User: One leucine on a target strand lies against both contacting helices of this minibinder. The target is an NAD(P)(+)--arginine ADP-ribosyltransferase from Bdelloidea.

Target: MATGKATRSAQQRILRNIEMTEGFYNTFSTITDYKEIPLVPLDIAVEPLISLLPKIESYAKSAMEGCENPPADGLTKDMSGAIRLYSIEEQLEGEPLYAILNRILRTENRQQLKPWLLYLKLLHTALSHLPSIREVVYRGVKLDLSNQYRTKEKIKWPSFSSCTTTITVLQSEQLYGIMGPRTMFAIDCHSGKNIRNHSAYPLEEEVLLLPGTEFKITGFLKQGDNLHMIQLKQIESARSSSSPLPDPVISRPISGDTVAGN

Starting binder: SLIEELFDAIENNPGEAKPLFKEAMKETTNPEMKRVLKELFEVFNKKVDDDDDDSEATRKIQELMMKLFVLYFKAQSQ

Co-folded model of the target and the binder:
């Protein structure tokens, strides 16, 4: 029996978001290049995605309706709604929005990124207004990733990374479990963003690390044959050189958008 | 390392873990690490003595191991 608990699943989302790790270092123009992408309301931000993900329009509307009024942290409703939309578990073409987006961020195919650019700009801007977390956060994956990390001094994660400050969240039977090959990251971060005030699942205490976050690998330990522990320390990213992003798709006039000329 | 041997023994060779705990507590000079090691030892012994598959004890052990892991490498990086 599939219960709502099995598919309720924000904790599973935290564990499921790490699919590629090693050698995926070529994507980091997305953060730097967002400066030239216009900041638009959420309904406009998702328009380029509607033909690919037809339900995204209704989910964006629901995310706006679910926001506090006024939103916490000094965010606009569109900014808070962008975070809420990222956090939902409802499926778009068979998987949640965050899973689709993070897979695209990990690929080298920048054409797939093009319809996301307005939404990513809005989401990035919203997250940048949140207070930064300077503490240890944790992320777990039901895979042995230790070999991919052992030979590297530094690593950079190209997608959003969902973490928690609470180890026991990872240990639930639906997420991390206690059996089989597993990797647990302990991450000493200084720019993590706690999205509790804007997430559809505030009780998860989810902390996001932004795409392009770079780490020094500072430790490895193993418990038995199956649990691999990796310690990462966030470092200041070099401003990496990047390929130009494609122009965003904009289909309607952008109100209050004098920012586009910067 | 002794911490690496201990972590392996907890999962794979529980009967060999007790001497490793004692050696680790003797070698550790950091008071916070010693307190975590002591708590981990107590939970480990209770799980072994109770001879059950209590998921809660296993979760507590893993939580304490992660805390010890963080403390260990924090000390190395200072």

How does the binder sit?

Model: That leucine is L221, touched by helices 1 and 4, with helix 4 supplying most of the interface. Residues numbered up to 78 here are the binder's, and those above 100 are the target's. All structures and binding changes come from a model's predictions, not from measurement.

User: The first step is D8→F with E63→Q. D8 grazes K222 and G224, while E63 rests on I167. What happens?

Model: The pair underperforms the start in silico. No reliable pose emerges, so contacts cannot explain why.

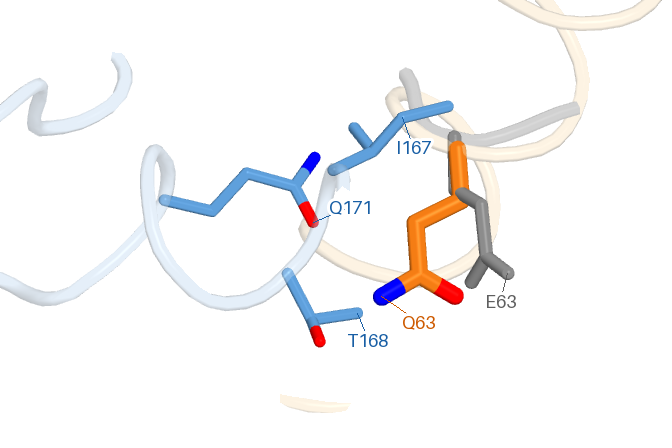
E63→Q is overlaid on the earlier pose near I167 and Q171, with the old side chain gray, the new one orange and target residues blue. Dashes in these pictures mark polar contacts in a single prediction; a bond that most other predictions lack is treated as absent in the text.

User: What about F7→L with V70→L? F7 lies against L221 and M229, and V70 against V136.

Model: Predicted affinity is much lower, and the binder's placement is uncertain. Leucine may cover less of that hydrophobic patch than the ring does, though either substitution could be responsible.

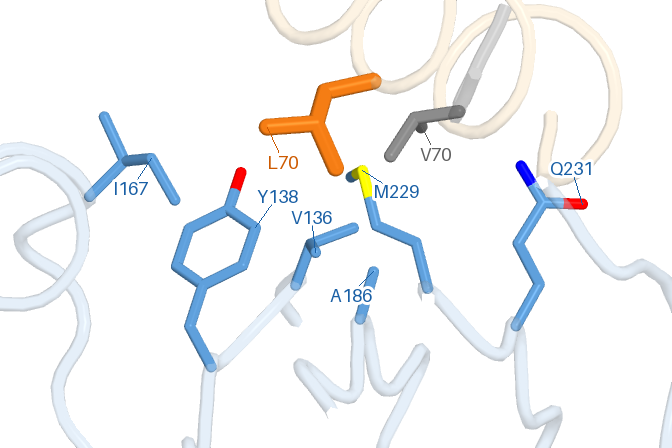
V70→L is shown with V136, Y138 and A186.

User: Suppose F7→L comes with E4→F, where E4 also touches L221?

Model: This is predicted to be very damaging, with no dependable pose. A new ring nearby apparently cannot replace the one at position 7.

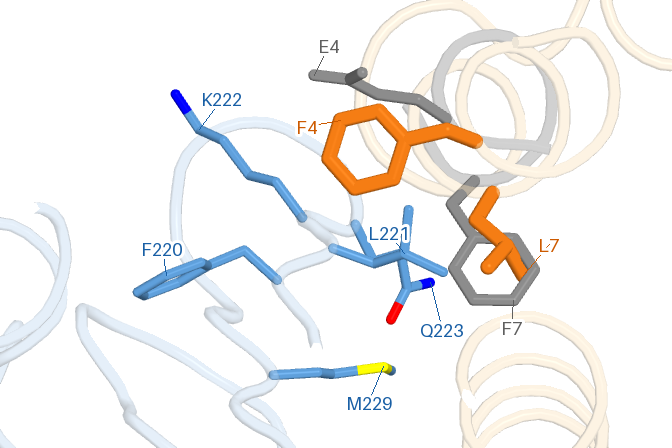
F7→L and E4→F are overlaid on the earlier pose beside L221 and M229.

User: And D8→S with V70→H, changing the residues beside K222 and V136?

Model: The pair is predicted to be tolerated, with no gain, so the start remains the working design. S8 has no steady contact, while H70 keeps V136 and hydrogen-bonds to Q231. Lost contacts with I167 and I178 elsewhere may offset that bond.

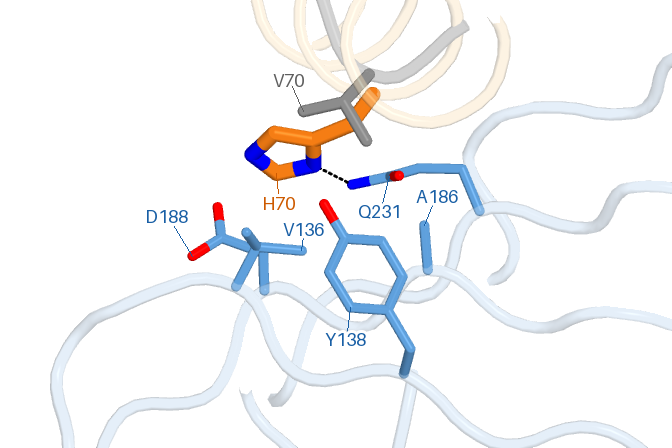
V70→H is shown with V136 and Q231.

User: Next, F7→L joins R59→A. Besides F7's contacts with L221 and M229, this involves R59's hydrogen bonds to Q171 and salt bridge to E173.

Model: The combination is expected to hurt. The binder shifts, L7 keeps L221 but loses M229, and A59 only brushes Q171. Both shorter side chains give up contacts, so both may contribute.

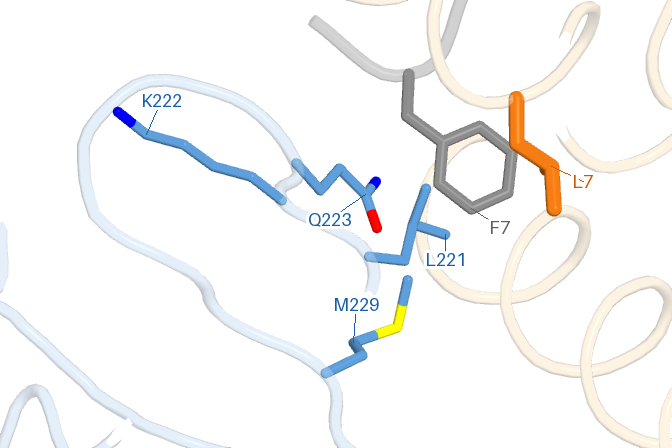
F7→L is shown with L221 and M229.

User: How do E11→Y and V70→R fare? E11 rests on Q223 and G224, and V70 on V136.

Model: They underperform in silico and yield no trustworthy pose. A long, charged arginine may suit V136 poorly, but the tyrosine could equally be the cause.

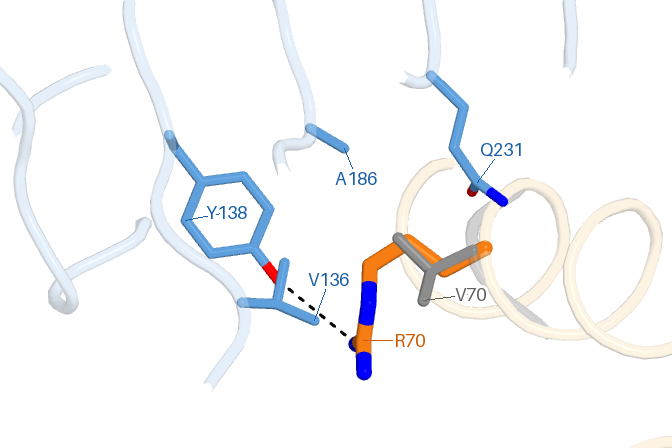
V70→R is shown with V136, Y138 and Q231.

User: Take I10→V with E63→D. I10 just reaches Q223, and E63 meets I167.

Model: Predicted affinity is lower. In a shifted pose, V10 has no stable contact, D63 merely skims Q171 and Y176, and F7 leaves M229. Shortening these side chains may unsettle the fit.

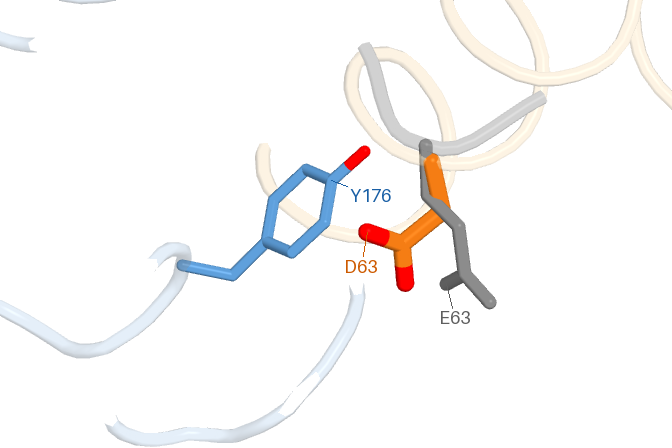
E63→D is shown near Y176, with the old binder overlaid on the new pose.

User: What of R59→P with Q62→S? R59 bonds to Q171 and E173, and Q62 lies against I178 and L227.

Model: That step is predicted to be harmful. S62 finds Y176 and a hydrogen bond to Q223, but P59 holds nothing steadily. Proline removes the salt bridge and may also distort helix 4.

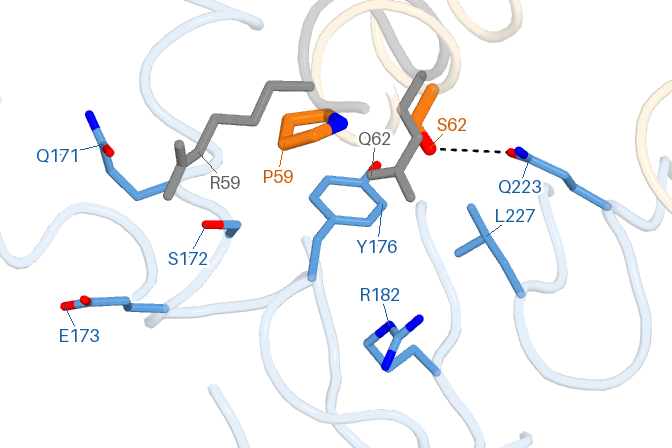
R59→P and Q62→S are shown with Q171, E173, Y176 and Q223.

User: And D8→E with M65→Q? D8 is at the fringe by K222 and G224, while M65 contacts Q223 and M229.

Model: These are predicted to be harmless but no improvement, and are not kept. E8 stays peripheral. Q65 trades M229 for a hydrogen bond to Q223, plausibly an even exchange.

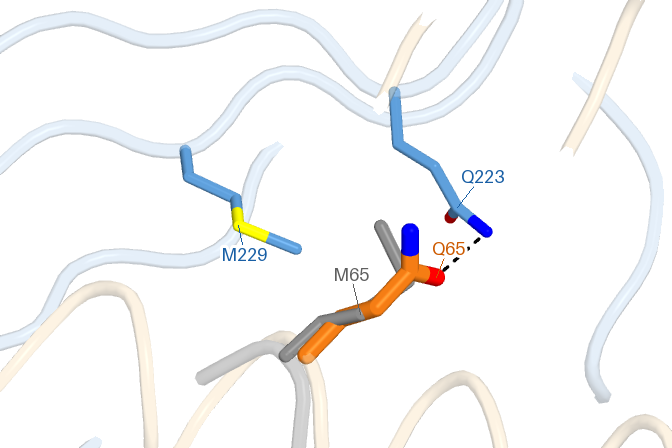
M65→Q is shown with Q223 and M229.

User: Now E11→D with F69→L. E11 touches Q223 and G224, and F69 nestles among A186, L221, M229, Q231 and their neighbors.

Model: The variant underperforms badly in silico, with no convincing pose. Leucine probably underfills the space the flat ring occupies, although this step doesn't isolate it.

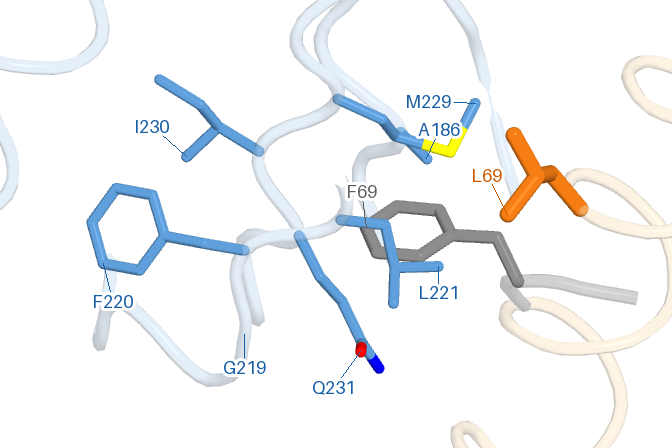
F69→L is shown with A186, L221, M229 and Q231.

User: What about R59→K with E63→D, at the contacts with Q171, E173 and I167?

Model: They are expected to hurt greatly, and no clear pose forms. Both charges survive, so reach or hydrogen-bond geometry may matter here.

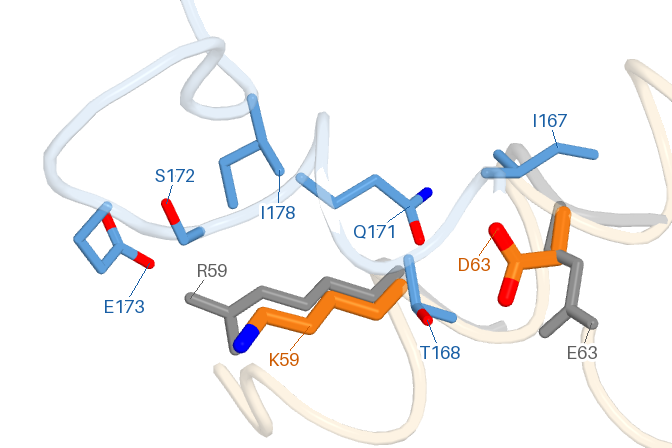
R59→K and E63→D are overlaid on the earlier pose near I167, Q171 and E173.

User: Then E11→D with V70→A, beside Q223 and G224 and beside V136, respectively?

Model: This outperforms the start in silico and becomes the working design. D11 hydrogen-bonds to Q223 and the G224 backbone, A70 meets Y138, and K67 and F73 gain I167 and Q231. Aspartate's shorter reach may suit that turn, and alanine may let helix 4 settle, but the credit is shared. It also points to F69→L as the likelier problem earlier.

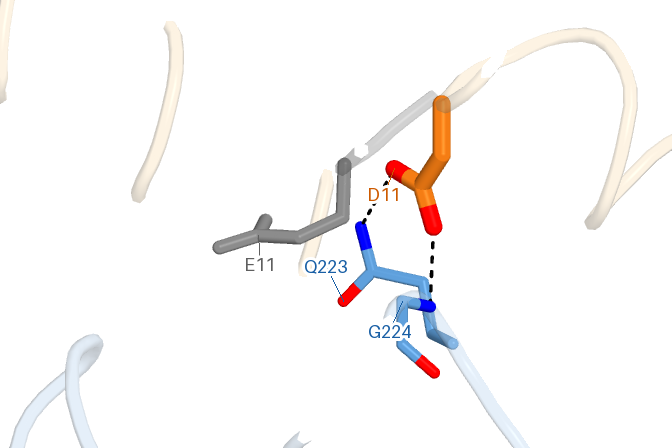
E11→D is shown with Q223 and G224.

User: On that design, how do E63→D and F73→Q do? E63 touches I167 and T168, and F73 touches G219, L221 and Q231.

Model: Predicted affinity is far lower, without a credible pose. E63→D has appeared only in losing pairs, so the glutamine's part is unclear.

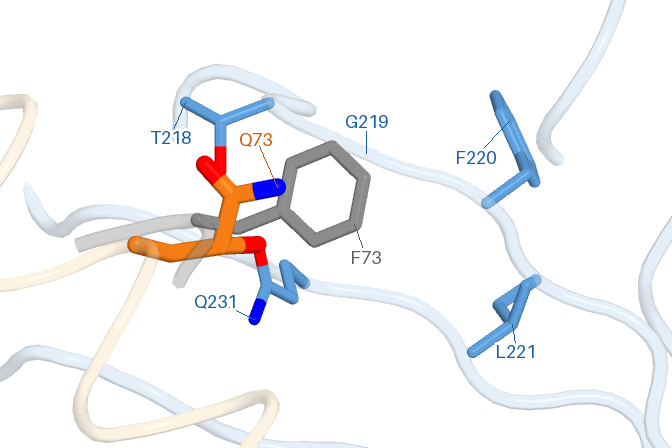
F73→Q is shown with G219, L221 and Q231.

User: And K67→N with F73→E, replacing the side chains on I167 and on G219, L221 and Q231?

Model: The pair is predicted to be damaging. The pose moves, N67 hydrogen-bonds to Q171, and E73 reaches V136 and A186 while bonding to Q231. Putting a charge against that nonpolar surface may cost more than the bonds return.

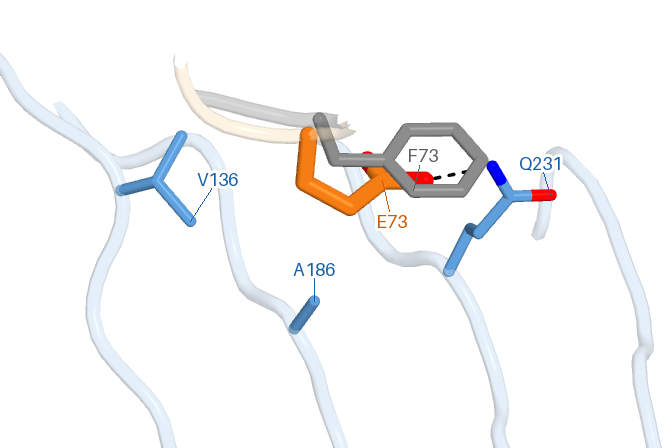
F73→E is shown with V136, A186 and Q231, with the old binder overlaid on the new pose.

User: What about Q62→E with F73→V? Q62 hydrogen-bonds to R182 and the I178 backbone, and F73 still lies on G219, L221 and Q231.

Model: This is predicted to be highly advantageous and becomes the working design. The binder shifts, with E62 forming a salt bridge to R182 and touching L227, and V73 fitting against V136, A186 and Q231. D11 also gains a salt bridge to K222. Charge pairing and a compact hydrophobic side chain probably both help, though neither is tested alone.

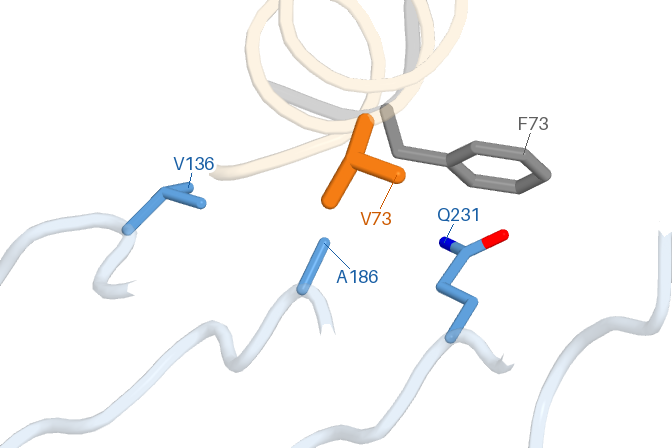
F73→V is shown with V136, A186 and Q231, with the old binder overlaid on the new pose.

User: And E63→Y with F69→Y? E63 now touches L175 and has a backbone hydrogen bond with Q171, while F69 sits among M184, A186, L221, M229, I230 and Q231.

Model: They are expected to hurt severely. Y63 only rests on Q171, Y69 retains just L221 and M229, and the D11–K222 salt bridge disappears. The added hydroxyl may not fit F69's largely nonpolar pocket, though Y63 could contribute.

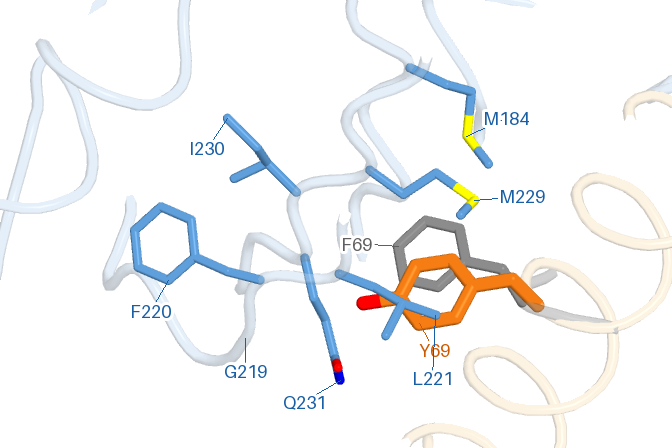
F69→Y is shown with M184, L221, M229 and Q231.

User: Which design is best overall?

Model: The one carrying E11→D, Q62→E, V70→A and F73→V. It far outperforms the start in silico, with a confidently predicted interface.

Final binder: SLIEELFDAIDNNPGEAKPLFKEAMKETTNPEMKRVLKELFEVFNKKVDDDDDDSEATRKIEELMMKLFALYVKAQSQ

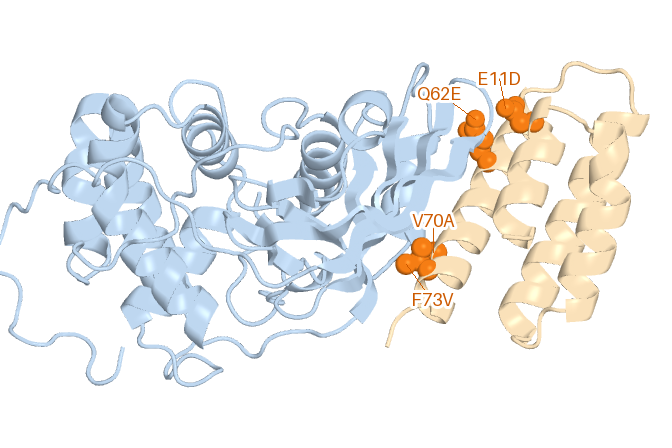
The final complex shows the target in pale blue, the binder in pale orange and the substituted side chains as orange spheres.

User: So what does this target want?

Model: The predictions favor a hydrophobic center, with F7 and F69 on L221 and M229, and M66 against L170, M184 and L227. Beside it, they favor small nonpolar residues, A70 at Y138 and V73 at V136 and A186. At the edges, they favor acidic D11 and E62, paired with K222 and R182. Positions 8 and 65 appear more forgiving.

They disfavor replacing F7, F69, R59 or E63, and putting polar side chains at position 73. Every step changes two residues, so these single-position preferences remain inferences.